# A nanobody against the bacterial protease Prp

The target is Prp, a ribosomal processing cysteine protease, in a sequence that may represent just one domain: MIDIQFQSEGSNIMSVTITGHADAGPYGYDIVCSAVSALSIGTVNSLSEIAEIHLDVNSAEESGGYLKFTIPTDITQKQMETSQILLKSLQLSLNSIEEEYSEYVNINSL

The binder begins as this nanobody: QVQLQESGGGLVQPGGSLRLSCAASGSLFLIYIMGWYRQTPGNQRELVATIRSSGRTEYADSLKGRFTISRENAENTVYLQMNSLKPEDTAIYYCKYYTEFLGIEVLAYWGQGTQVTVSS

In silico complex, binder last:
Amino acid sequence: MIDIQFQSEGSNIMSVTITGHADAGPYGYDIVCSAVSALSIGTVNSLSEIAEIHLDVNSAEESGGYLKFTIPTDITQKQMETSQILLKSLQLSLNSIEEEYSEYVNINSL
Amino acid sequence: QVQLQESGGGLVQPGGSLRLSCAASGSLFLIYIMGWYRQTPGNQRELVATIRSSGRTEYADSLKGRFTISRENAENTVYLQMNSLKPEDTAIYYCKYYTEFLGIEVLAYWGQGTQVTVSS
């Protein structure tokens, strides 16, 4: 099971937490791992490169099954707007994956 | 984009030492793995050593004890110290920069390679 949590302040997504296991699983689990890892790492890179923010990123490198990234509060309005577009794009994509692969993905929004 | 600049290869006698370096520049990731791979003609690239952004290292079993990977965080540079070199270590050594999550390699970049030749 891959667990995904979006944490918001008002209408702004402020952090994303993704947990799962890095070991090989059923074929459907491995497909979801490929999609989730590409989307989440791609979004972290896009936030840093396109929104030009200094993300707070935490990972469990030993297991490879935990990623959390947090949007800093001391950024410009333009940086926040760009960040929210990227994060909402991530959320839309992950929701679509959950719809198809609900036995492998669970998404919560707080 | 990530760009990798390798250096430190060359010709060395058996039993000698070399130190390879790889400098990463460009749009660097916050979480990354850097590593060294080597390749002989007609064969696939094989793992030599990796180092994570946390400093954790891994080595190919056959090379453990002779090769040491290390990192200098402020310069985004990794080093491969190669000691007790043997003719079988002759290869092109490539630097690799990537990330991994849920067992999946993401956004991999490779250097141009540096030749190491061990012969008398």

Both chains are numbered sequentially, with no antibody numbering scheme. The site follows a helical stretch of the target from D30 to E49, flanked by strand residues such as I18, V57 and L67 and by loops bearing G20, E61, E62 and G64. The binder's CDR3 lies along the target's C33 to I41, CDR1 sits near N45 and V57, and CDR2 faces E61 and E62.

Every structure here, and every gain, loss or tie, is estimated by computation rather than measured. Each trial is compared with the working design, the best one so far.

## Around the three binding loops

What happens when the binder takes R52T and I104S together? The design ranks about the same, and neither change is kept. In CDR2, T52 rests against the target's E61 as the arginine did, and adds a hydrogen bond. In CDR3, S104 trades isoleucine's packing on the target's C33, S34 and S37 for hydrogen bonding to S34, while the binder's F101 gains a backbone hydrogen bond to S37. The polar gains may simply offset the lost packing.

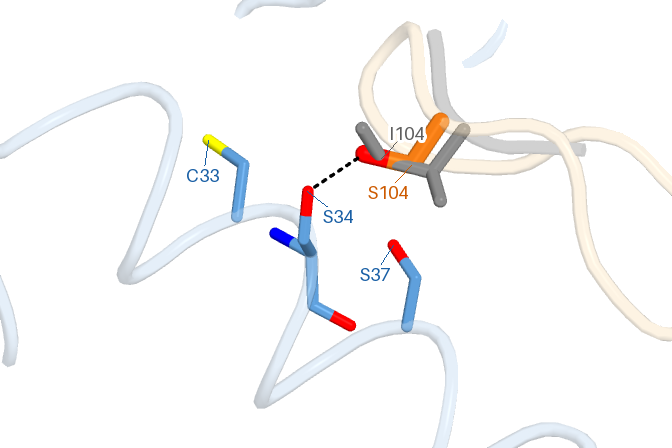
The I104S change beside the target's C33, S34 and S37, with the old side chain gray, the new one orange and target residues blue. Only one of the repeated predictions is pictured each time, with dashes for its possible hydrogen bonds; a bond that most other predictions lack is treated as absent in the text.

How does the binder fare with S27I in CDR1 and L102I in CDR3? It is far less likely to bind, by the model, and both are dropped. S27 had hydrogen-bonded to the target's E49, while L102 lay against G20, C33 and V36 and made a backbone hydrogen bond with G64. The variant cannot be placed reliably on the target. Isoleucine branches closer to the backbone than leucine and might fit that spot poorly, but either change could be responsible.

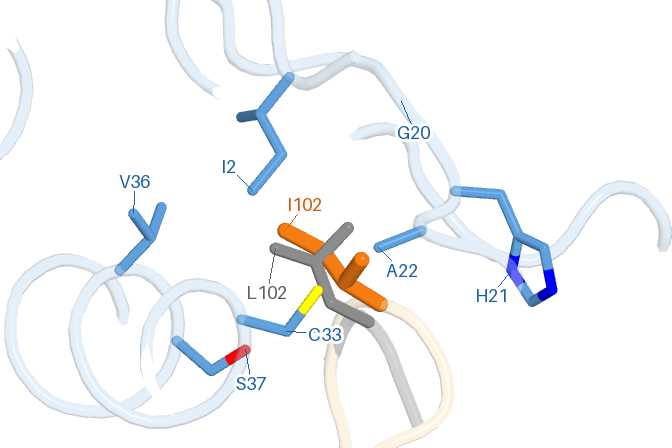
L102I near the target's G20, C33, V36 and S37.

What about R56T alone, in CDR2? The ranking hardly moves, so R56 stays. Arginine's packing against the target's E62 gives way to a hydrogen bond from threonine, suggesting that this acidic loop does not require a positive partner here.

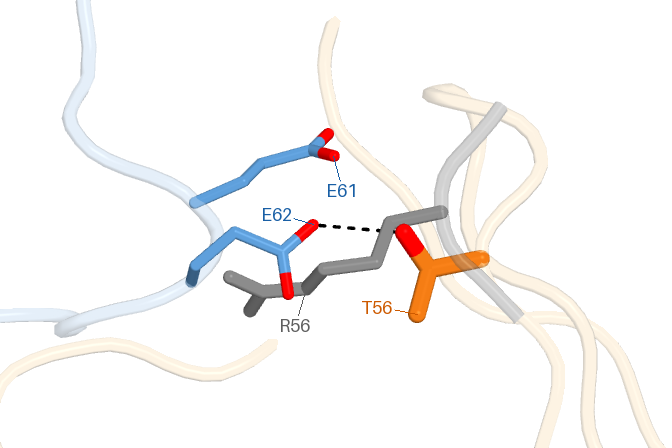
R56T beside the target's E61 and E62.

## CDR3 along the helix

Suppose I104S is paired with L107F? The design ranks better, and both changes enter the working design. The binder's L107 only grazed the target's I41 and N45, whereas F107 lies on A38, I41 and G42. Alanine and glycine leave room on a helix surface, which a flat ring can cover. S104 hydrogen-bonds to the backbone of the target's S34, and F101 again gains its bond to S37. The ring is a plausible source of the gain, though it is not tested alone.

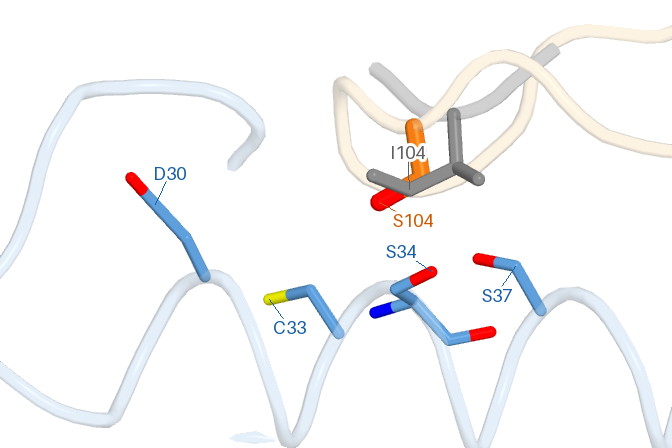
I104S with the target's D30, C33, S34 and S37.

What does a ring do next door, with V106F? It is expected to hurt, and valine stays. The binder's V106 touches the target's S37, A38 and I41; phenylalanine reaches S34 and gives up I41. The binder's F107 also loses A38, and R56 exchanges a salt bridge with E62 for a hydrogen bond to E61's backbone. The larger side chain seems to unsettle its neighbour's fit.

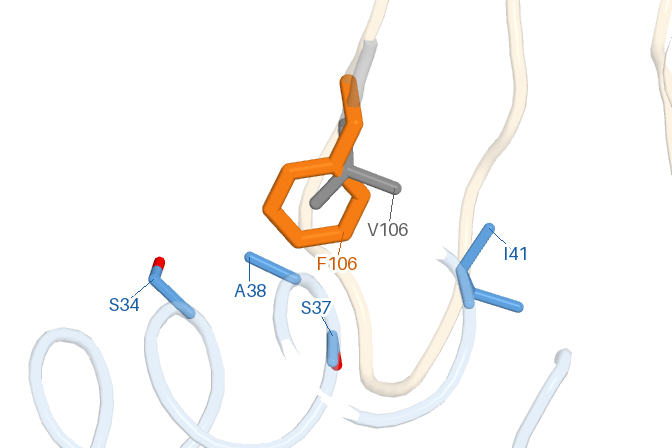
V106F against the target's S34, S37, A38 and I41.

And if V106Y comes with S104I? The design ranks far worse, so neither is kept. Y106 hydrogen-bonds to the target's S34 backbone and S37 but loses I41, while I104 packs on C33 and S34 without serine's hydrogen bond. Elsewhere, the binder's F29 leaves N45, F101 loses its bond to S37, and R56 again trades away its salt bridge. New hydrogen bonds apparently cannot pay for such widespread disturbance.

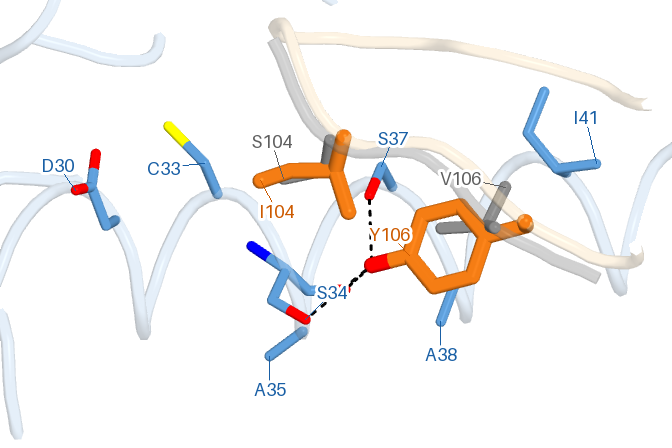
V106Y and S104I along the target's C33, S34, S37, A38 and I41.

## CDR1, CDR2 and the aromatic side chains of CDR3

What follows from L30V in CDR1 together with T57I in CDR2? The binder is more likely to bind, by the model, and both are carried forward. L30 made only glancing contact in the working design, but V30 settles on the target's V44 and V57 and forms a backbone hydrogen bond to N45. A shorter hydrophobic side chain may let the loop sit closer. The binder's position 57 has no lasting target contact before or after, so contacts cannot reveal its share of the gain.

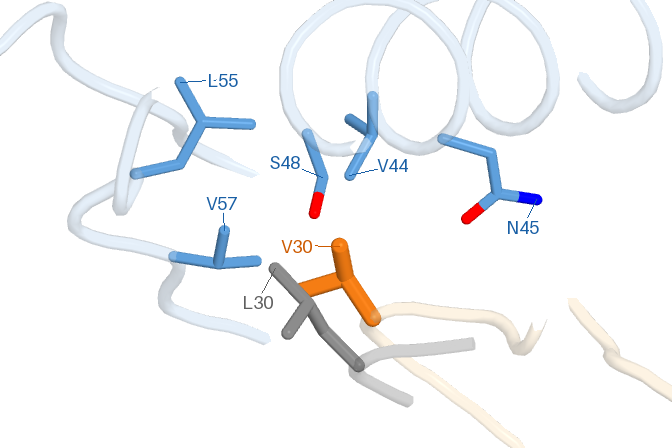
L30V among the target's V44, N45, L55 and V57.

Where do F29P and F101L leave the design? It ranks worse, and both phenylalanines stay. P29 still touches the target's N45, but the neighbouring V30 loses its hold on V44, N45 and V57, perhaps because proline constrains CDR1. L101 keeps the target's S37, I41 and L67 yet no longer reaches I18, G64, G65 or Y66. Leucine probably underfills this pocket, although either loss could explain the result.

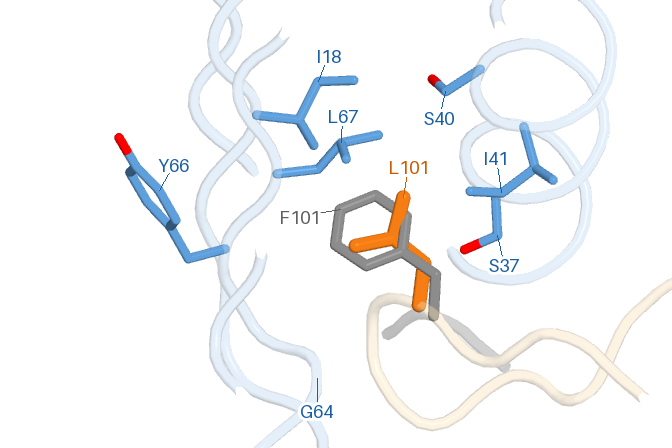
F101L among the target's I18, S37, I41, G64, Y66 and L67.

What does R52T do by itself? It is expected to make no real difference and is left out. Threonine again keeps contact with the target's E61 and adds a hydrogen bond, so an extra bond need not mean a better design.

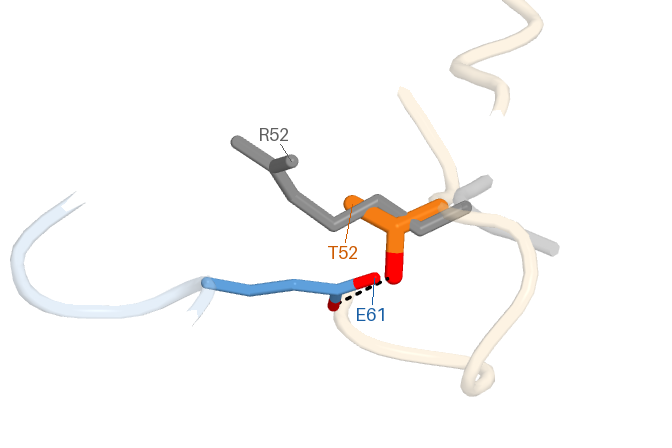
R52T next to the target's E61.

How about S27Y with F107N? The pair is expected to hurt and is discarded. The binder's S27, by now only brushing the target's E49, becomes a tyrosine that packs against it. N107 abandons A38, I41 and G42 and merely skims N45. Uncovering that nonpolar patch is the likelier cost, though the changes are not separated.

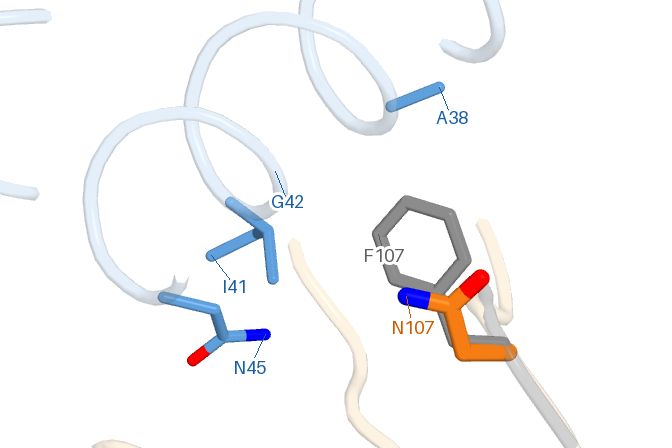
F107N near the target's A38, I41, G42 and N45.

## The target's glycine-bearing and acidic loops

What comes of S27A and L102E? The design ranks far worse, and both are set aside. No trustworthy bound arrangement emerges, so there are no new contacts to read. The binder's S27 had little contact to lose, whereas L102 was nestled among the target's I2, G20, C33 and V36. Putting a charge into such nonpolar surroundings is a plausible cause.

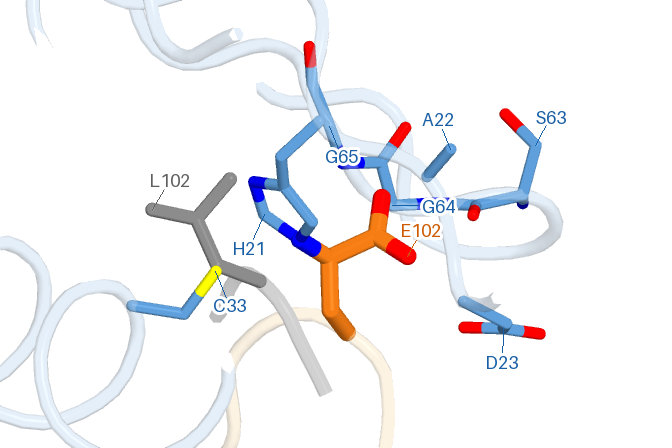
L102E near the target's H21, A22, C33, G64 and G65.

What if S54G removes a side chain from CDR2? The ranking is essentially level, and serine stays. Glycine hydrogen-bonds to the target's E61 through its backbone, apparently standing in for serine's bond, and the binder's R56 now also leans on E61.

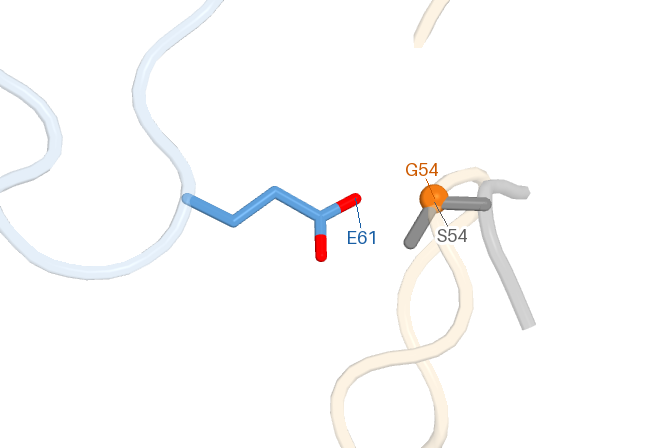
S54G beside the target's E61.

And S54G combined with R56T? The predicted effect is again neutral, and neither is adopted. G54 makes the same backbone bond, while T56 gives up arginine's salt bridge with the target's E62 to pack against and hydrogen-bond with E61. This edge seems to accept several polar arrangements equally.

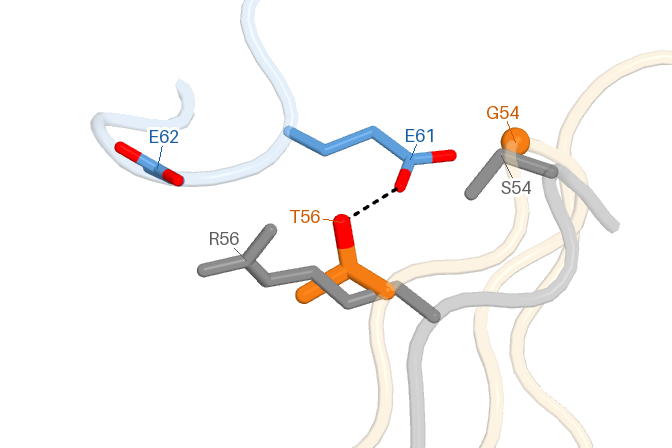
R56T and S54G facing the target's E61 and E62.

What does L102F do on its own? The binder becomes far less likely to bind, by the model, so leucine remains. The ring reaches the target's I18, T19 and G65, but loses V36 and the backbone hydrogen bond with G64. The binder's S104 also comes away from S34, and V30 from the target's V57. Together with the paired isoleucine and glutamate trials, this suggests that the pocket selects for leucine's shape as well as its hydrophobicity.

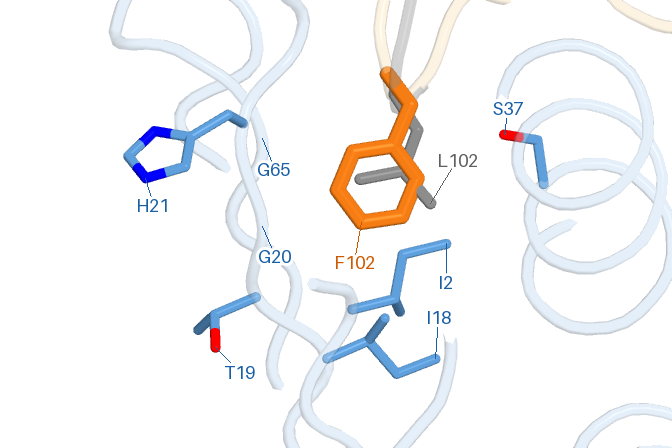
L102F among the target's I2, I18, T19, G20 and G65.

## The flanks of CDR3 and their neighbouring loops

What is the effect of T99S, the removal of a methyl group in CDR3? It is expected to help, and it joins the working design. Threonine packed against the target's I41, while serine scarcely reaches it. The contacts do not explain the gain; relief of crowding is one possibility.

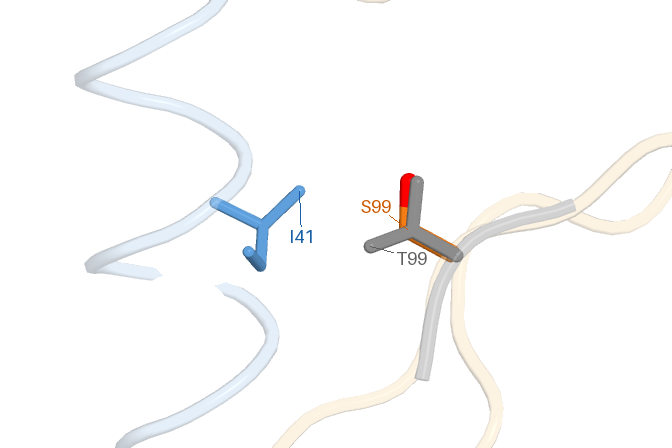
T99S beside the target's I41.

How do two tyrosines, R56Y and S104Y, compare? The design ranks worse, and neither stays. Y56 keeps the target's E62 but loses E61. Y104 spreads over D30, C33 and S34, giving up serine's hydrogen bonding to S34. Broader contact may be a poor substitute for that bonding, though Y56 could share the blame.

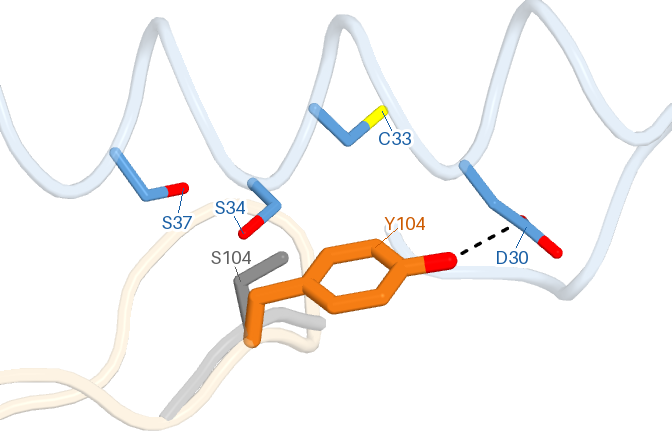
S104Y against the target's D30, C33, S34 and S37.

What about S99R with V106I? The pair is expected to hurt badly and is dropped. R99 presses on the target's I41, while I106 keeps S37 and A38 but loses I41. The binder's F107 slips off G42, and V30 loses its bond to N45. Extra bulk at either position may push the binder out of its seat on the helix.

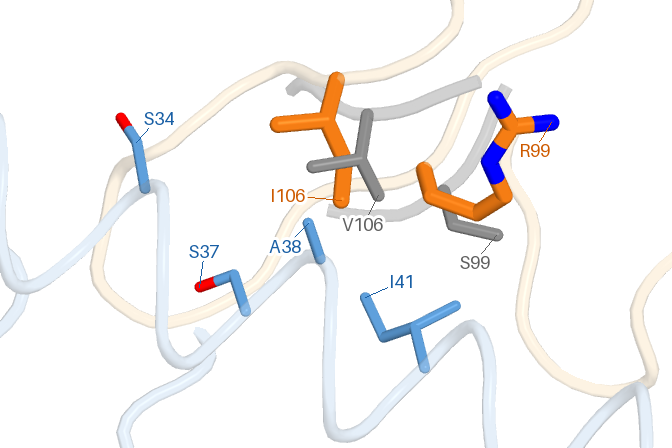
V106I and S99R near the target's S34, S37, A38 and I41.

Do S27A and V30I in CDR1 alter the picture? The design ranks about the same, and the working design stands. A27 packs on the target's E49, while I30 touches V57 in place of valine's contacts with V44 and N45. Since S27A is tolerated here, L102E looks more clearly like the culprit in their earlier pairing.

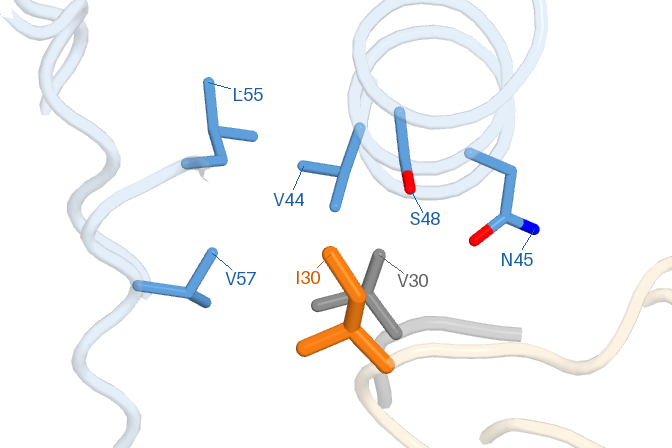
V30I among the target's V44, N45, L55 and V57.

## What Prp asks of a binder

The best design carries L30V, T57I, T99S, I104S and L107F. It ranks far better than the start, and its interface is predicted with confidence.

Its sequence is: QVQLQESGGGLVQPGGSLRLSCAASGSLFVIYIMGWYRQTPGNQRELVATIRSSGRIEYADSLKGRFTISRENAENTVYLQMNSLKPEDTAIYYCKYYSEFLGSEVFAYWGQGTQVTVSS

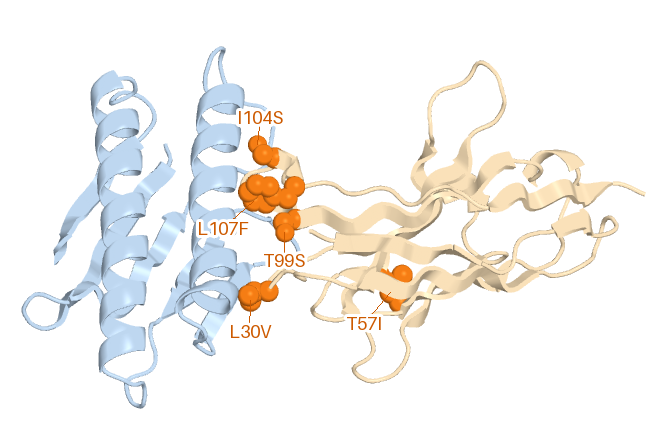
The whole final complex, with the target pale blue, the binder pale orange and side chains that differ from the start as orange spheres.

The predictions favor an interface carried by CDR3. The binder's F101 fills the pocket bounded by the target's I18, I41, Y66 and L67, and L102 fits among I2, G20, C33 and V36 while its backbone pairs with G64. Along the helix, they favor a small hydrogen-bonding serine at binder position 104, a compact valine at 106, an aromatic ring at 107 and a small serine at 99, although the evidence for 104 and 107 comes from paired changes.

In CDR1, valine or isoleucine at position 30 suits the target's hydrophobic patch around V44 and V57. CDR2 is more permissive, accepting the small replacements tried opposite E61 and E62 without any predicted benefit.

The predictions argue against replacing L102, enlarging positions 99, 104 or 106, or giving up the rings at 101 and 107. Added contacts are worth little when they displace the binder's existing fit along the helix.